# Fitting a helical minibinder to CheW

The site on the halobacterial chemotaxis protein CheW poses a problem of mixed chemistry. Hydrophobic side chains on its strands lie beside loops rich in charges and exposed backbone groups, so a binder must cover the greasy surface while compensating any polar group it strips of water.

The target sequence is: MAAQSATTGQVLEFQLGSETYCVSIDYVTEIVDIGELTSVPNAPPHVRGVMDLRGRTTSIVDPKVVFGIGDEGAEKRIIVFDPDIVEEQGAAGWLVDEVYQVVQITPEQVDRSPANDAGSIRGVIKRDDSFVIWVDPAIVHAGD

The 67-residue minibinder starts as: ESLLEYFDREARAAGLAPEAREALMRFMAYLVGAFGEEKVRRNPSLRRRFARLFRIILRQLIRAQRQ

This is the structural model for those sequences.
Amino acid sequence: MAAQSATTGQVLEFQLGSETYCVSIDYVTEIVDIGELTSVPNAPPHVRGVMDLRGRTTSIVDPKVVFGIGDEGAEKRIIVFDPDIVEEQGAAGWLVDEVYQVVQITPEQVDRSPANDAGSIRGVIKRDDSFVIWVDPAIVHAGD
Amino acid sequence: ESLLEYFDREARAAGLAPEAREALMRFMAYLVGAFGEEKVRRNPSLRRRFARLFRIILRQLIRAQRQ
Repeated sequence: MAAQSATTGQVLEFQLGSETYCVSIDYVTEIVDIGELTSVPNAPPHVRGVMDLRGRTTSIVDPKVVFGIGDEGAEKRIIVFDPDIVEEQGAAGWLVDEVYQVVQITPEQVDRSPANDAGSIRGVIKRDDSFVIWVDPAIVHAGD
Repeated sequence: ESLLEYFDREARAAGLAPEAREALMRFMAYLVGAFGEEKVRRNPSLRRRFARLFRIILRQLIRAQRQ
């Protein structure tokens, strides 16, 4: 067995630009459609704005800025994260192009990224002719 | 020039420290090999996907290197 076996579990797949990403379902509280965003003066580049979700002010993060990818795509869904798990972000959500399904992953499909400890990219989950980029929303950094 | 040689050149040009560059190159070589080196070489879409993955990880590593 791989050293200490990465915990198998369920991930939520979603689209950013041309690639599919995923996040542990344990981080996710809900998925909502993008609504009216309120701009935040002098916000960090990765913060697109704030949105009221049932009386809770929620920061809407643009992961395309975080990962340094282009801004193509519909940007129509928000993945809202559990604030207890994504500490230091407060109530936060990611603006994504589309949300797909929850899938079960196995340890043998997961290859850990060399940036695993230093950034938000945990690793890669292999498919037949593609891959899914596994990310950690608890590690969100501005910019450049 | 192969895809992996291109990645190595780009990591050096970005100023990535040797230990991190070696780790990144091992990871990319492993993934390319796991998909099939000839398959990746003959598939421009898959090469573009690997290039995007490489840039995303490189960015994270460079950021960590600065702090």

All structures and binding effects here come from computation, not experiment. Each step modifies the running best, initially the starting design, and substitutions carry forward only if they come out ahead.

## Step 1: F to M at position 27, I to M at position 57

On binder helix 2, F27 lies along target loop D111 to P114 and reaches V124, while I57 on helix 4 meets the same proline. The double substitution scores far below the running best. M27 gives up target R112 and S113, M57 adds S113 and I121, and hydrogen bonds disappear elsewhere. Losing the flat ring may matter, but the two effects cannot be separated.

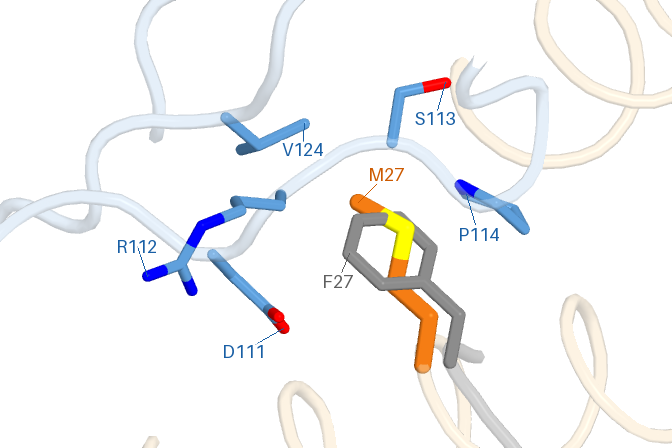
F to M at position 27 beside target D111 to P114 and V124, with the old side chain gray, the new one orange and target residues blue. Dashes in these pictures mark polar contacts in a single prediction; only those that persist from model to model count as bonds in the text.

## Step 2: F to Q at position 27

Here only the binder's F27, which covers target D111 to P114, changes. Predicted binding is sharply reduced. Glutamine touches target S113 and hydrogen-bonds to N116 but abandons the ring's other contacts, suggesting that a flexible amide cannot replace broad nonpolar coverage.

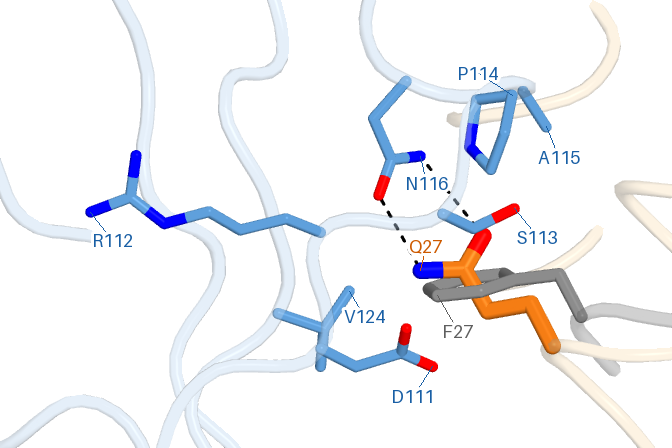
F to Q at position 27, with target D111 to N116 and V124.

## Step 3: R to K at position 63

Near the end of helix 4, binder R63 rests against target H141. With lysine, predicted binding is essentially unchanged, and arginine stays. K63 only grazes target V66, so the histidine contact probably contributes little.

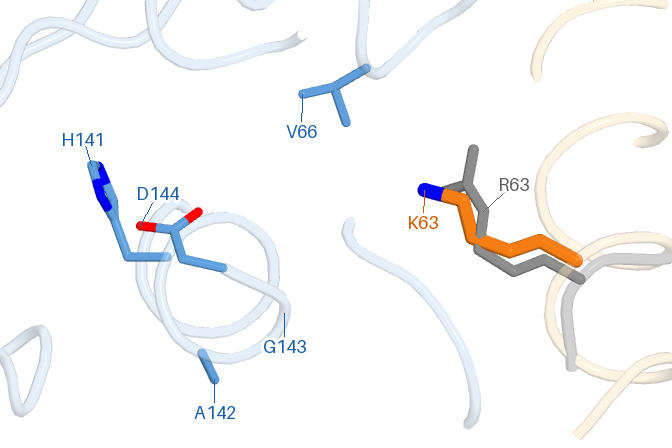
R to K at position 63, with target V66 and H141 to D144.

## Step 4: F to V at position 50

Binder F50 meets another aromatic ring, F131 on a target strand. The valine variant comes out behind in the prediction. V50 hardly reaches that ring, and binder R49 loses its hydrogen bond to the backbone of target S18. Valine is probably too short to fill this space.

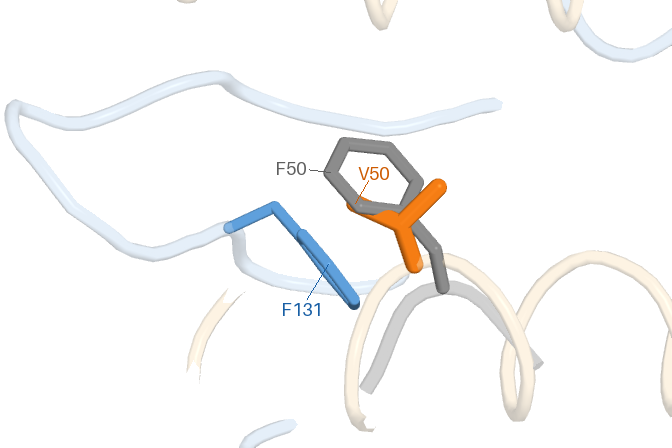
F to V at position 50, beside target F131.

## Step 5: L to F at position 53

Binder L53 sits on the hydrophobic strand residues V124, F131 and I133 of the target. With phenylalanine, the modelled interface deteriorates badly. The ring keeps those partners, but binder F27, L31 and R52 lose packing against target V124, K126 and E19, respectively. The extra bulk may wedge the surfaces apart.

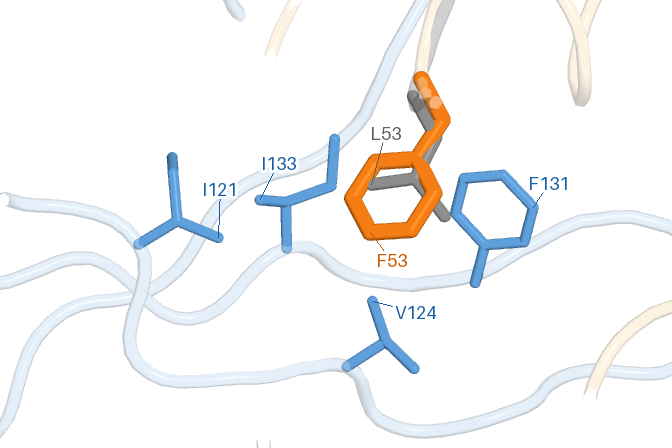
L to F at position 53, among target I121, V124, F131 and I133.

## Step 6: F to L at position 35, L to S at position 46

Binder F35 spans target K126, D129, S130 and F131, whereas binder L46 just brushes D129. This pair scores far below the running best. L35 retains only target S130, S46 remains marginal, and binder K39 loses its hydrogen bond to target D128. The contacts point toward the lost ring, although neither substitution is tested alone.

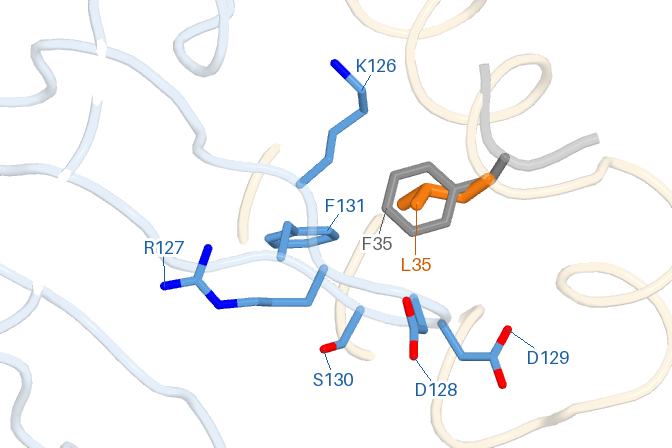
F to L at position 35, with target K126 to F131.

## Step 7: F to Y at position 27

This substitution adds a hydroxyl to the binder ring covering target D111 to P114. Predicted binding is reduced. Tyrosine keeps the loop contacts and hydrogen-bonds to the D111 backbone, but binder L31 and I56 lose target K126 and I69, respectively. Accommodating the hydroxyl may shift the binder at a cost that the new bond does not repay.

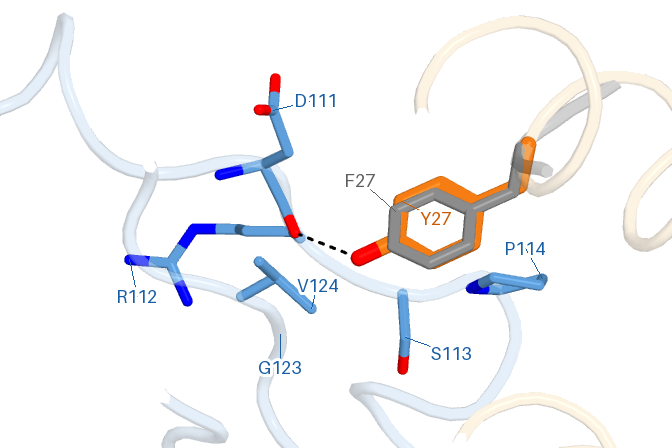
F to Y at position 27, with target D111 to P114, G123 and V124.

## Step 8: I to P at position 57, R to E at position 59

On binder helix 4, I57 contacts target P114 and R59 contacts target G68. The variant falls far behind in the prediction. It cannot be placed reliably, so contacts offer no explanation. Proline may disrupt the helix, and glutamate may be unwelcome near an acidic target.

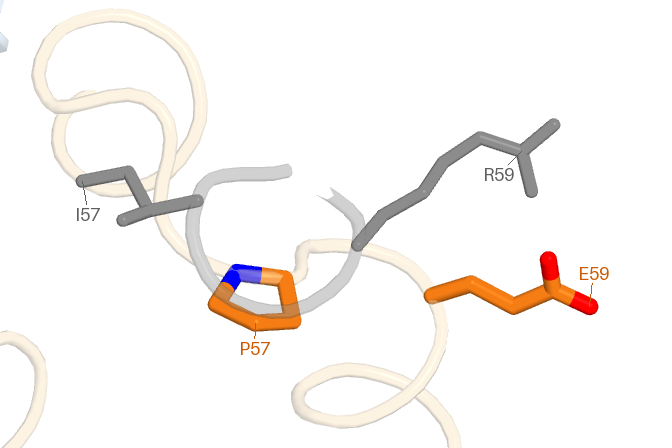
I to P at position 57 and R to E at position 59, with the old binder overlaid on the new pose and no target residue near enough to draw.

## Step 9: I to W at position 56, R to L at position 59

Binder I56 nestles among target F67, I69 and I121, with binder R59 nearby on G68. The modelled interface deteriorates severely. W56 leaves I69 and reaches target Y21, I133 and V135, while L59 finds no stable partner and binder R52 loses its packing on target E19. Tryptophan may crowd the interface, or the arginine may be missed.

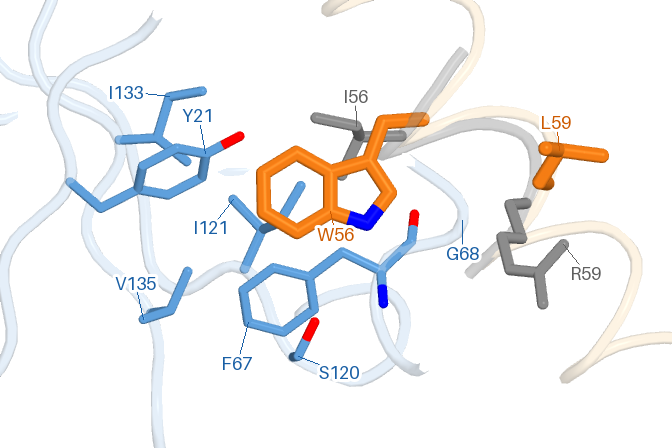
I to W at position 56 and R to L at position 59, with target Y21, F67, G68, I121, I133 and V135.

## Step 10: K to M at position 39

From binder helix 3, K39 forms a salt bridge with target D129 and a hydrogen bond to the D128 backbone. Methionine scores far below lysine. M39 makes no persistent target contact, and other contacts rearrange. Since the side chains are similar in shape, the missing ammonium group is the likely cause.

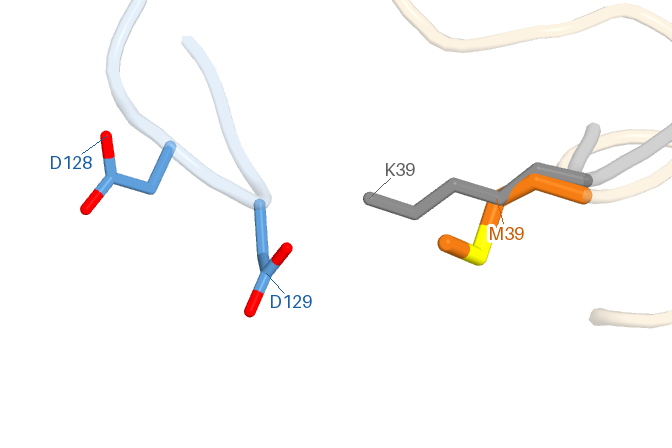
K to M at position 39, beside target D128 and D129.

## Step 11: A to Y at position 23, F to H at position 27

Binder A23 scarcely reaches target P114, part of the loop that binder F27 covers. Predicted binding is greatly reduced. The resulting pose is too uncertain to interpret. A smaller, more polar ring at 27 could be responsible, as could added bulk at 23.

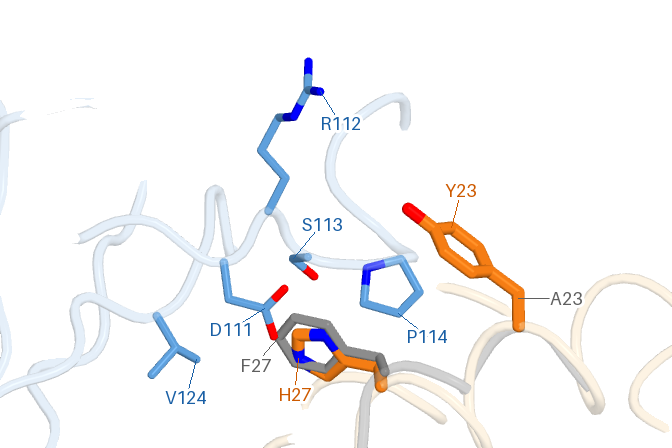
A to Y at position 23 and F to H at position 27, with target D111 to P114 and V124.

## Step 12: R to Q at position 49, I to L at position 56

Binder R49 forms a salt bridge with target E19, hydrogen-bonds to the S18 backbone and leans on F131. Binder I56 touches target F67, I69 and I121. The pair comes out ahead in the prediction and becomes the running best.

Q49 still lies against target E19 and F131, adds S130 and hydrogen-bonds to the F131 backbone, while L56 keeps target F67 and I121. Binder R52 picks up target I69 and a salt bridge to D71, and binder L46 reaches F131, though binder F27 lets go of V124. The shorter amide may suit the strand backbone, or leucine may seat the helix better; neither can take sole credit.

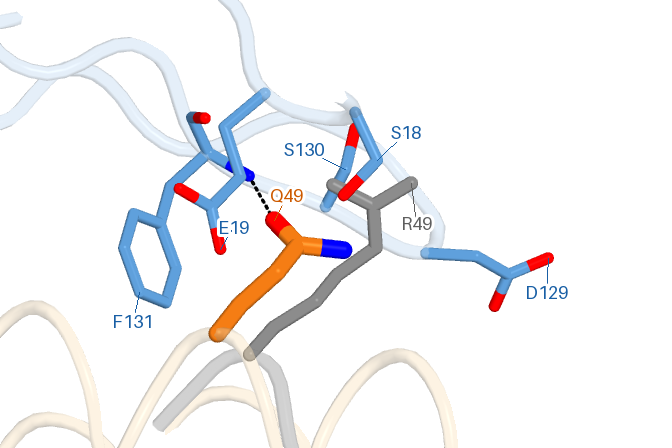
R to Q at position 49, with target S18, E19 and D129 to F131.

## Step 13: K to R at position 39, R to F at position 55

Binder K39 engages target D128 and D129, and binder R55 hydrogen-bonds to the backbone of target G68. The variant scores about level with the running best and is not kept. R39 reproduces lysine's interactions, consistent with a need for positive charge there. F55 has no lasting contact, hinting that the bond from position 55 is dispensable.

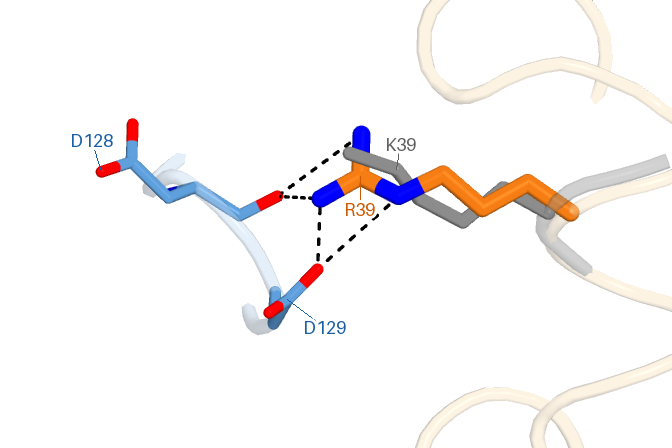
K to R at position 39, beside target D128 and D129.

## Step 14: L to F at position 61, R to K at position 63

In the running best, L61 touches target A115, while R63 meets target H141 and pairs with D144. Predicted binding is about the same, so neither substitution is retained. F61 adds target P114, and K63 preserves the salt bridge. This end of the helix appears tolerant of similar chemistry.

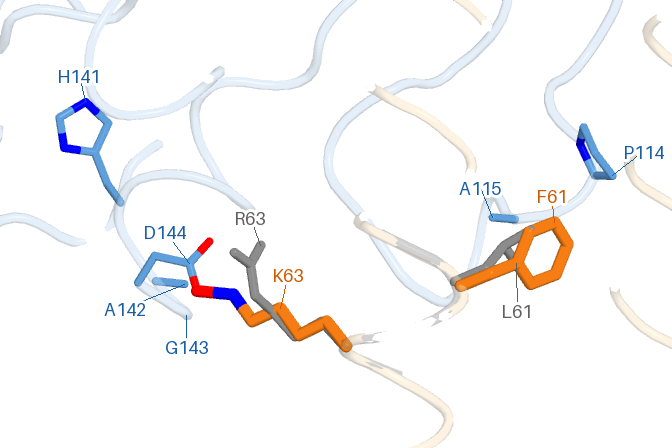
L to F at position 61 and R to K at position 63, with target P114, A115 and H141 to D144.

## Step 15: L to P at position 24

Binder L24 makes only glancing contact with target P114. The proline variant scores below the running best. P24 is equally peripheral, though binder F35 loses target D129. Local contacts explain little; proline, which lacks a backbone NH, probably strains helix 2.

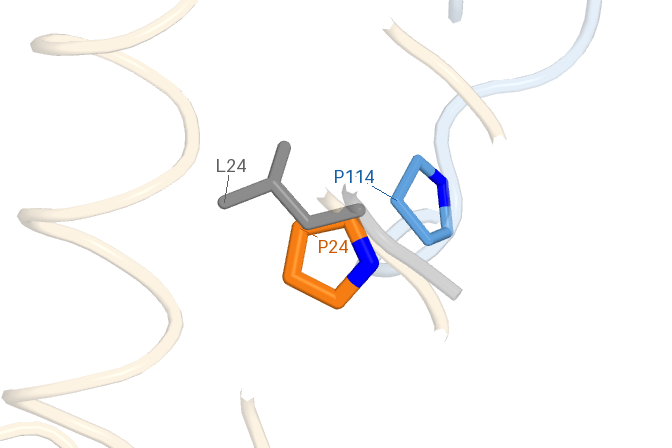
L to P at position 24, near target P114.

## Step 16: Q to D at position 60

Binder Q60 lies against target G119 and I121 and hydrogen-bonds to the S120 backbone. With aspartate the modelled interface improves, giving a new running best. D60 contacts target A115 and G119 and hydrogen-bonds to the backbones of S120 and I121, as well as the S120 side chain. Binder I57 also gains target I121. A short carboxylate seems well placed to gather this loop's NH and hydroxyl donors.

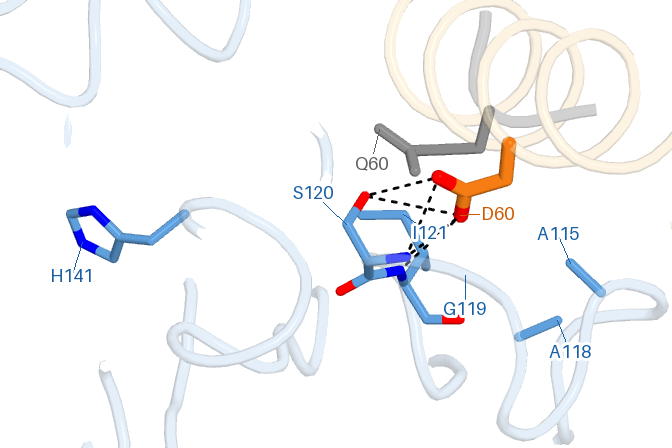
Q to D at position 60, with target A115, A118 to I121 and H141.

## Step 17: F to N at position 27, L to A at position 53

Binder F27 covers target D111 to P114, and binder L53 rests on target V124, F131 and I133. Changing both leaves the design far behind in the prediction. N27 hydrogen-bonds to target D111 and the R112 backbone and still touches P114, while A53 keeps only F131. The new bonds apparently cannot offset the combined loss of hydrophobic surface.

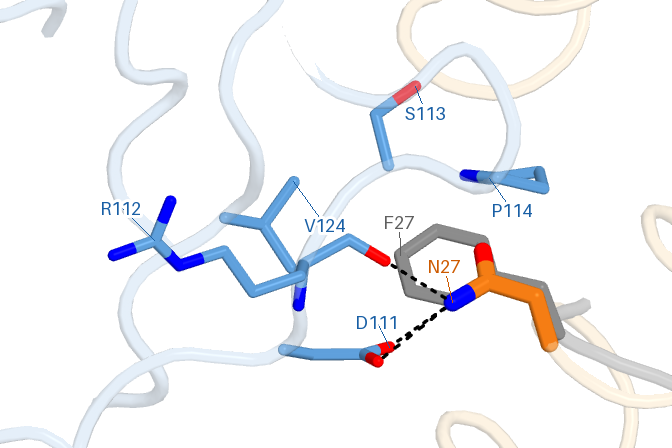
F to N at position 27, with target D111 to P114 and V124.

## The final design and what CheW asks of a binder

The overall best comes from step 16 and scores far above the start, with a confidently predicted interface. It carries R to Q at position 49, I to L at position 56 and Q to D at position 60.

Its sequence is: ESLLEYFDREARAAGLAPEAREALMRFMAYLVGAFGEEKVRRNPSLRRQFARLFRLILRDLIRAQRQ

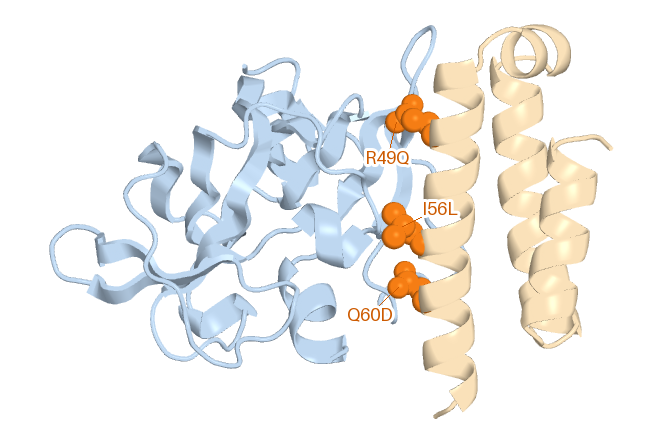
The final complex, with the target pale blue, the binder pale orange and side chains that differ from the start as orange spheres.

The predictions favor a closely sized hydrophobic centre on the binder: phenylalanine at 27 over target D111 to P114, leucine at 53 on the strands, and a large side chain such as phenylalanine at 50 against target F131. Phenylalanine at 35 and leucine at 56 also appear suitable, though that evidence comes from paired substitutions.

Around this centre, they favor a positive charge at binder position 39 for target D128 and D129, aspartate at 60 for target S120 and I121, and, alongside leucine at 56, glutamine at 49 for the target F131 backbone. Binder positions 55, 61 and 63 look more forgiving. The predictions argue against polar groups at 27, extra bulk at 53, a small residue at 50, loss of charge at 39 and proline within the contacting helices.